# Mutational analysis of a minibinder against a small secreted protein

The target was a small secreted protein from leotiomyceta.

Target sequence: MQLSALLSTIALVASTAAAAPAGQVSMMAAGQEWTIEQLQRKCDNKDSVCDWTFSVNTHEPNVKPTACKLTVKGAGSTVASRSNGGPVNCGPYTVTSGWSGHFGDGQGFTVLSVVDNKKHLIVWPGYTDKQVEGGEVVTPDQSYTPTSLKL

Starting binder sequence: NIELAIEIAQIAGMVAFDLGNRVPLKEAKKEFRKTLKKKGLEKYFDEYKDVFDELFEKYKKRKQ

All structures and binding effects described here were predicted computationally, and none was measured.

## 1. Design A5N

The binder mutation A5N underperformed the starting design in silico. A5, in helix 1, had grazed target L149 and L151, whereas the mutant could not be placed reliably on the target. A larger, polar amide may have been a poor neighbor for these leucines. The starting design remained the incumbent.

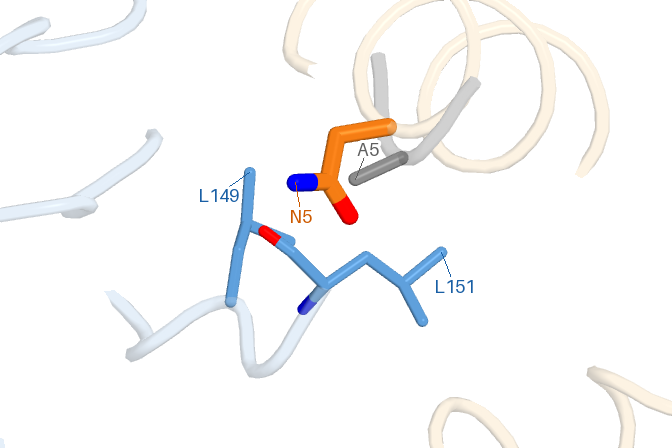
A5N beside target L149 and L151, with the old side chain gray, the new one orange and target residues blue. In every panel, a dashed line is a polar contact in that particular model; the discussion ignores those that don't recur across predictions.

## 2. Design A9H+M14V

A9H+M14V outperformed the incumbent by a wide margin in silico and replaced it. In helix 1, H9 kept alanine's packing and main-chain hydrogen bond with target W124, added contacts with target I122, L149 and K150, and hydrogen-bonded to the K150 backbone. V14 touched only target G98, where methionine had also reached W99, S100, F109 and V111. Histidine's ability to both pack and hydrogen-bond plausibly helped, but neither mutation was tested alone.

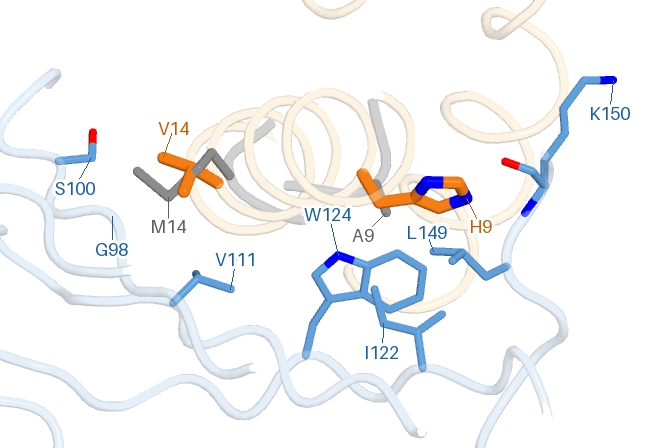
A9H+M14V with target G98, S100, V111, I122, W124, L149 and K150.

## 3. Design E31Y+R62K

E31Y+R62K performed about as well as the incumbent in silico and was not retained. In helix 2, Y31 reached target H102, where glutamate had made no persistent contact. In helix 3, R62 had no stable partner in the incumbent, and K62 only brushed target S143 and Y144. The added aromatic contact brought no evident net benefit.

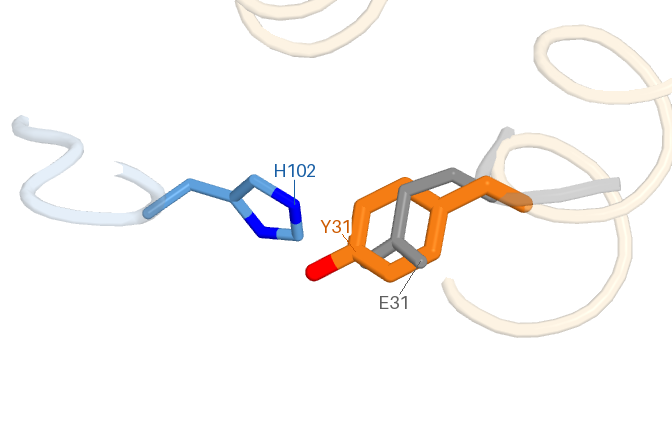
E31Y with target H102.

## 4. Design L55S

In silico, L55S underperformed the incumbent. Serine in helix 3 still touched target W124, as leucine had, but binder I2 and Q10 lost their packing against target N117 and T96, respectively. A small hydroxyl side chain probably covered the indole ring less effectively than an aliphatic one.

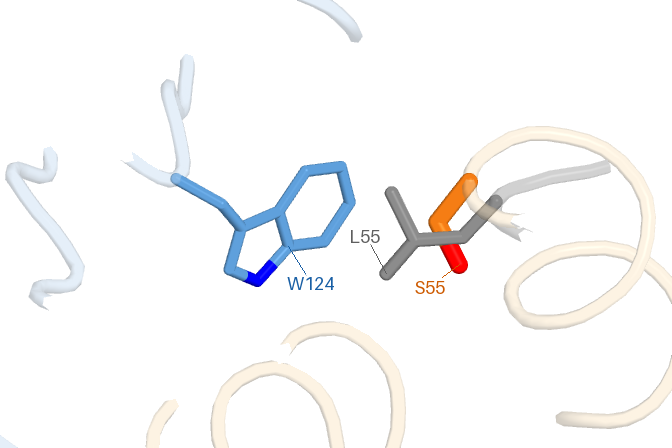
L55S with target W124.

## 5. Design H9F+V14A+R62T

H9F+V14A+R62T greatly underperformed the incumbent in silico. No dependable binding mode emerged, so the new contacts could not be assessed. Phenylalanine lacks the ring nitrogens needed for H9's hydrogen bond to the target K150 backbone, and alanine offers less surface than valine toward target G98. Either could have contributed, as could the replacement of R62, although it had no lasting contact.

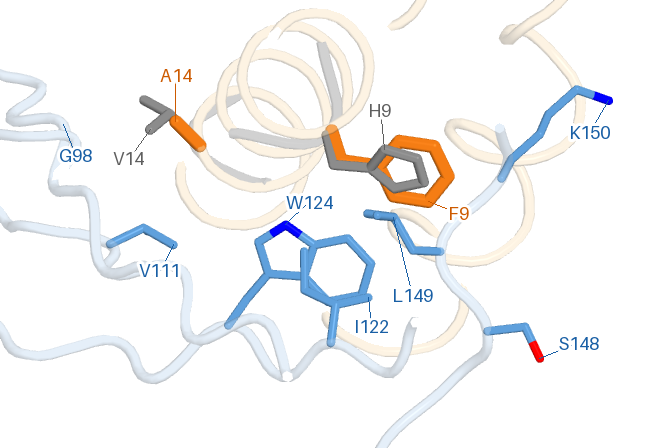
H9F+V14A superposed on the earlier design's pose, with target G98, V111, I122, W124, L149 and K150.

## 6. Design L55V

L55V roughly matched the incumbent in silico and was set aside. Valine preserved the contact with target W124, although binder I2 lost its contact with target N117. Together with L55S, this suggested that hydrophobic character mattered more than side-chain length at position 55.

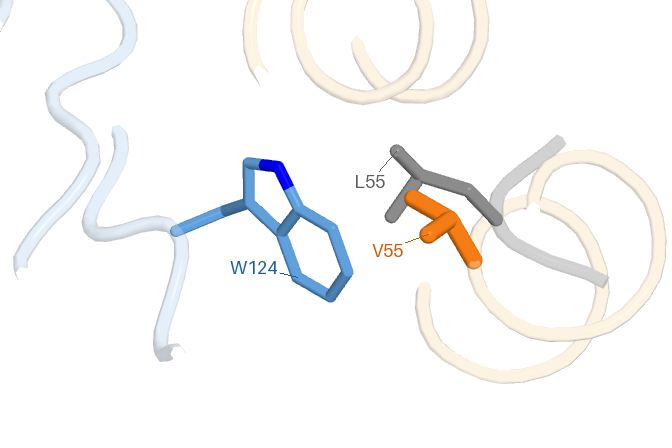
L55V with target W124.

## 7. Design V51Q

With V51Q, the design underperformed severely in silico. V51, in helix 3, had rested against target K150, whereas glutamine hydrogen-bonded to the target S148 backbone. New contacts from binder K58 to target T147 and binder Y59 to target W124 did not compensate. The site appeared to favor compact nonpolar packing, perhaps because removing water from an amide cost more than its hydrogen bond returned.

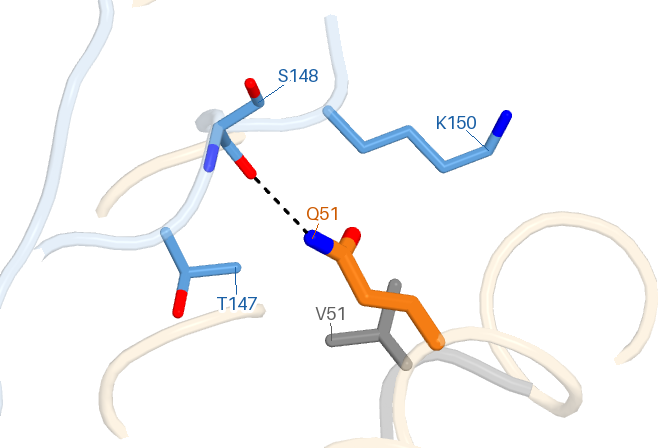
V51Q with target T147, S148 and K150.

## 8. Design I2N+D18S+Y48R

I2N+D18S+Y48R underperformed the incumbent by a large margin in silico. In helix 1, I2 had contacted target N117, L149 and L151, but asparagine only skimmed L151. S18 kept target F109 while losing aspartate's hydrogen bond to S100 and contacts with H102 and F103. In helix 3, R48 retained the hydrogen bond to the target K150 backbone without tyrosine's packing. Packing thus diminished at every mutated site, and the loss could not be assigned to any one.

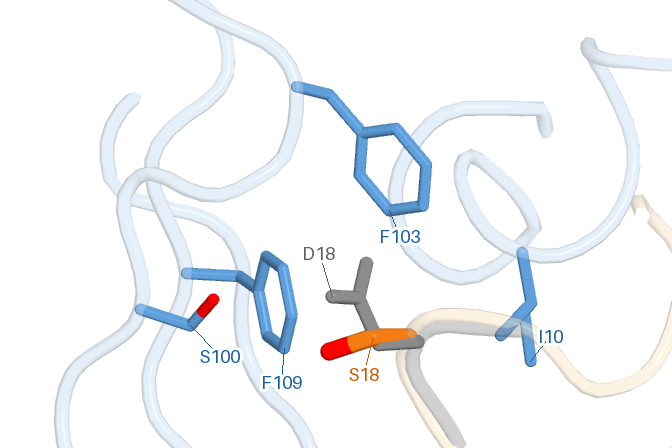
D18S with target S100, F103 and F109, the old binder superposed on the new pose.

## 9. Design E47N+L55V+K63Y

E47N+L55V+K63Y outperformed the incumbent in silico, and these helix 3 mutations were all carried forward. N47 kept its main-chain hydrogen bond to target K150 but lost glutamate's packing there, while binder D50 gained a salt bridge to that lysine. V55 stayed against target W124. Unlike the unengaged K63, Y63 lay against target G126 and hydrogen-bonded to its backbone. Because L55V alone had been neutral, the gain probably involved the other mutations or the combination.

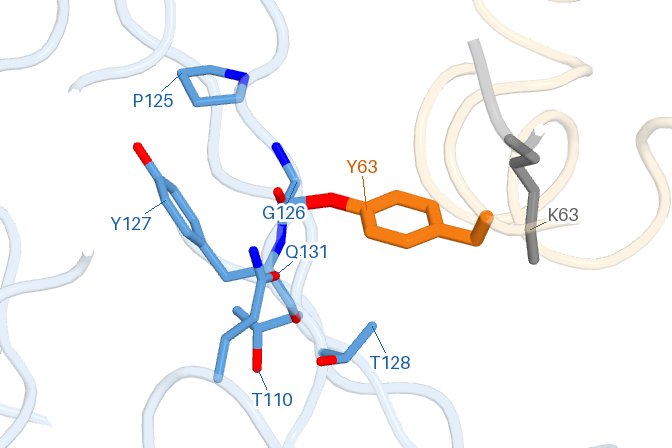
K63Y with target P125, G126, Y127 and T128.

## 10. Design H9R+D18T+Y59Q

In silico, H9R+D18T+Y59Q heavily underperformed the new incumbent. The complex could not be modeled with confidence. Previously, H9 had sat among target I122, W124, L149 and K150, D18 had engaged target S100 and H102, and Y59 in helix 3 had contacted target W124 and Y144. A long cationic arginine may have fitted poorly in histidine's largely nonpolar site, but its effect was not isolated.

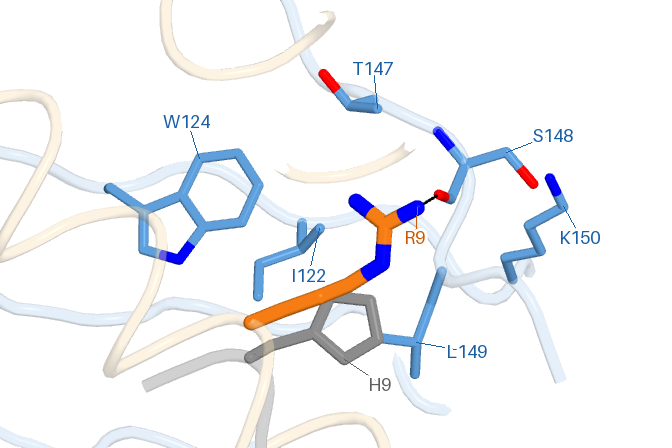
H9R with target I122, W124, T147, S148, L149 and K150.

## 11. Design Y63Q

Y63Q left performance essentially unchanged in silico, and the incumbent kept Y63. Glutamine lost tyrosine's packing and hydrogen bond at target G126 and found no steady replacement. These contacts therefore seemed dispensable, which argued against crediting them for the gain in design 9.

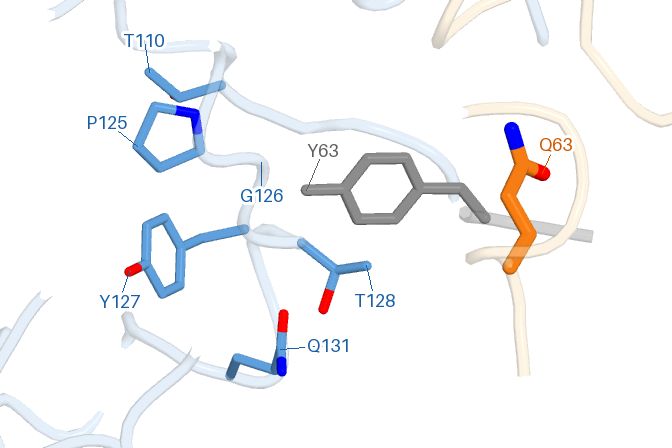
Y63Q with target P125, G126, Y127 and T128.

## 12. Design G20V

G20V outperformed the incumbent in silico and was adopted. Neither residue made a sustained target contact from the loop after helix 1, so direct contacts did not explain the result. Elsewhere, binder V14 gained target F109 and binder V51 gained target W124, while binder F17 and Y59 lost packing against W124. Valine may have restricted a flexible loop and adjusted how the helices were seated.

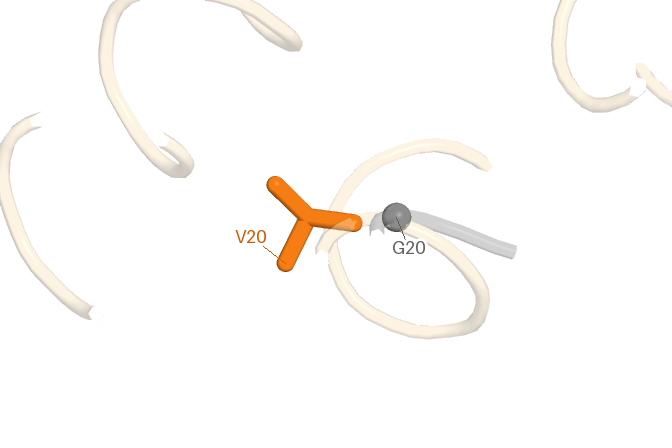
G20V, with no target residue near enough to be drawn.

## 13. Design H9W

The H9W design substantially underperformed the incumbent in silico. Tryptophan retained contacts with target I122, W124, L149 and K150, kept the hydrogen bond to the K150 backbone and also reached T147. However, its own main chain no longer bonded to target W124, and binder V51 lost contact with that residue. The larger ring probably crowded a site that suited histidine's size.

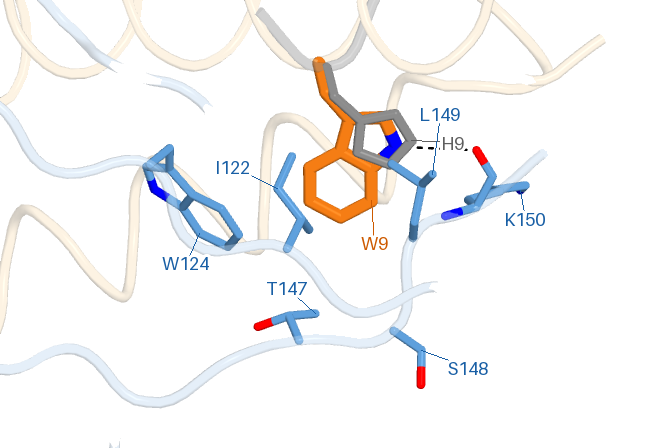
H9W with target I122, W124, T147, S148, L149 and K150.

## 14. Design F17P+L19K

F17P+L19K underperformed sharply in silico. Near the end of helix 1, F17 had covered target F109, V111 and G126, of which proline kept only F109. L19 had leaned on target F103, whereas lysine made only marginal contact with target H102. Both mutations removed hydrophobic packing, and proline may also have distorted the helix.

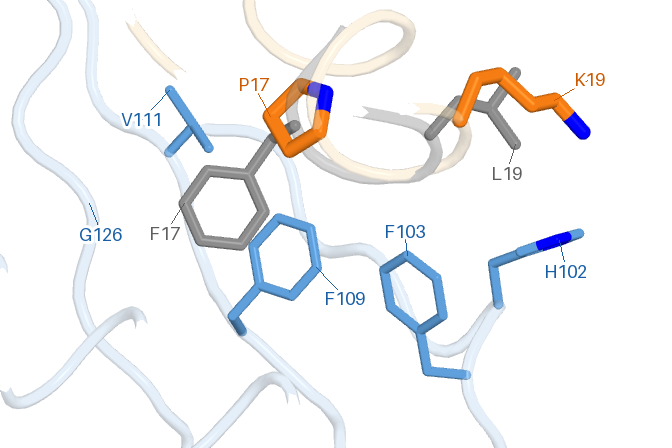
F17P+L19K with target H102, F103, F109, V111 and G126.

## 15. Design F17D

Relative to the incumbent, F17D greatly underperformed in silico. Aspartate remained against target F109 and V111 but lost G126, and binder V14 also lost target F109. Placing a carboxylate on this nonpolar patch was probably costly, consistent with a preference for a large hydrophobic residue at position 17.

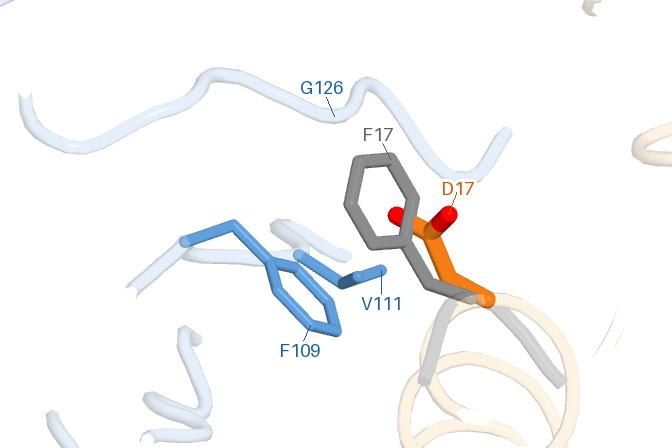
F17D with target F109, V111 and G126.

## 16. Design I6L+F17M+K58H

I6L+F17M+K58H underperformed the incumbent by a wide margin in silico. In helix 1, L6 kept target V115 but lost T94 and L149, and nearby binder I2 lost target L149 and L151. M17 reached the same residues as phenylalanine. In helix 3, H58 touched target T147 in place of lysine's hydrogen bond to the target T145 backbone. Looser packing at the start of helix 1 was one possible cause, although the mutations were not separated.

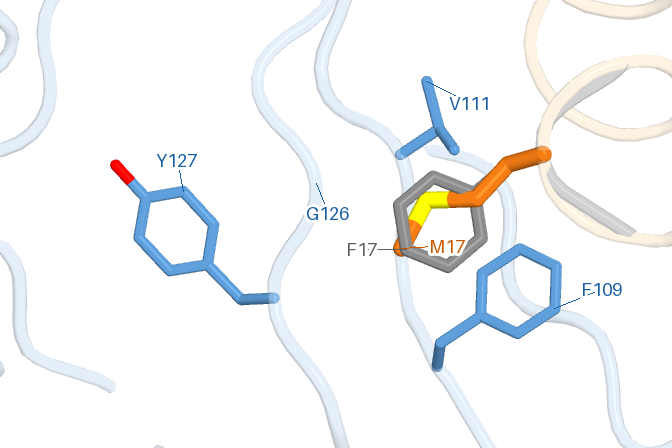
F17M with target F109, V111, G126 and Y127, the old binder superposed on the new pose.

## 17. Design Q10E+V55Q+K58E

In silico, Q10E+V55Q+K58E underperformed the incumbent. In helix 1, E10 kept the hydrogen bonds to target T96 and S113 but exchanged those to the V111 and S113 backbones for bonding to the G98 backbone. Q55 still contacted target W124, while E58 lost the bond to target T145 and only grazed Y144. The loss of hydrogen-bond donors at positions 10 and 58, or added polarity at 55, could each have contributed.

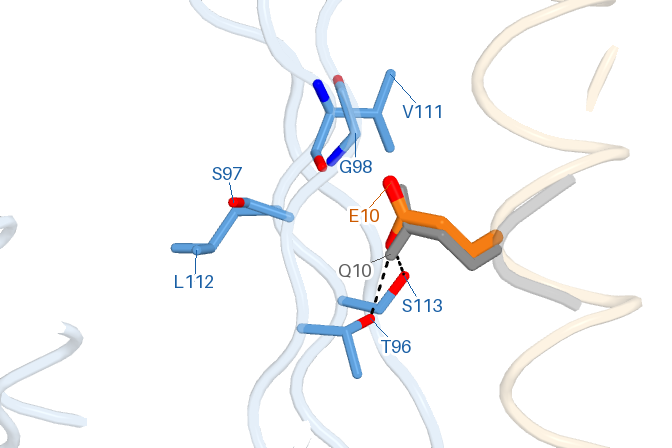
Q10E with target T96, S97, G98, V111, L112 and S113.

## 18. Design Q10Y

Q10Y strongly underperformed the incumbent in silico. Tyrosine lay across target T96, S97, G98 and S113 and bonded to the S97 backbone, but glutamine's hydrogen bonds to target T96, V111 and S113 disappeared. A bulky ring apparently could not replace an amide that both donates and accepts hydrogen bonds across these strands.

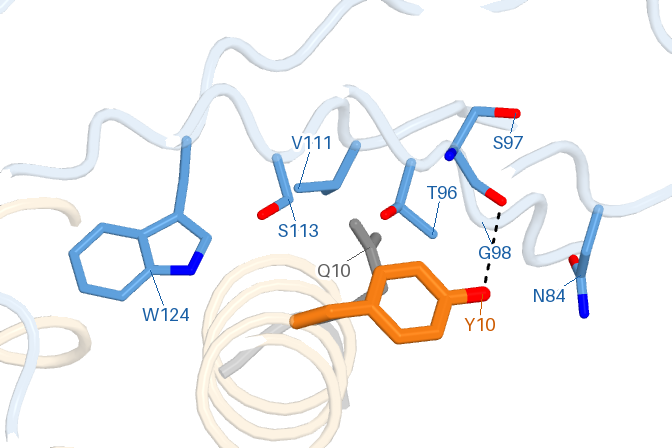
Q10Y with target T96, S97, G98, V111 and S113.

## Final design and target preferences

The best design was design 12, which carried A9H+M14V+G20V+E47N+L55V+K63Y. It far outperformed the starting design in silico, and its interface was predicted with confidence.

Final binder sequence: NIELAIEIHQIAGVVAFDLVNRVPLKEAKKEFRKTLKKKGLEKYFDNYKDVFDEVFEKYKKRYQ

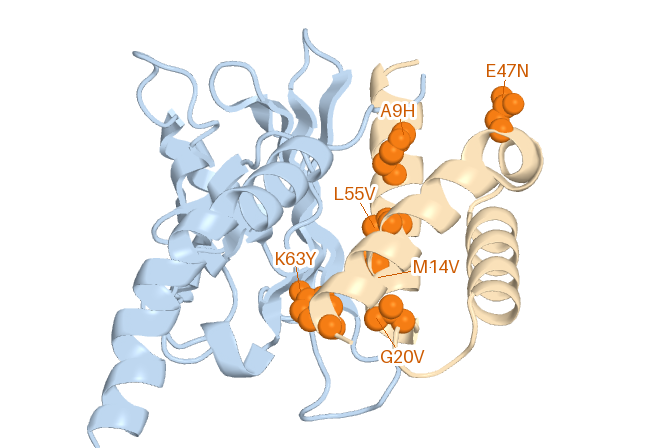
The final complex, with the target pale blue, the binder pale orange and side chains that differ from the start shown as orange spheres.

The predictions favored a binder whose helix 1 combined specific hydrogen bonds with hydrophobic packing. Histidine was preferred at position 9, between target I122, W124, L149 and K150, and glutamine at position 10, bonded to target T96, V111 and S113. Phenylalanine at 17 covered target F109 and V111, with valine accommodated beside it at 14. Binder I2 and I6 against target L149, and binder D18 and L19 against target F103, supported the ends of the helix, although they were varied only in combinations. Alanine was favored over asparagine at 5.

In helix 3, the predictions favored aliphatic residues near target W124: valine at 51 and either valine or leucine at 55. Binder N47, Y48 and D50 made polar contacts with target K150, and binder K58 and Y59 bonded to the target backbone. Position 63 tolerated glutamine, and valine was preferred to glycine at loop position 20 without touching the target.

The models disfavored bulkier rings at 9 and 10, a negative charge at 17, and polar replacements at 5, 51 and 55. New contacts offered no predicted advantage when they came at the expense of the central hydrogen bonds or the nonpolar character of these sites.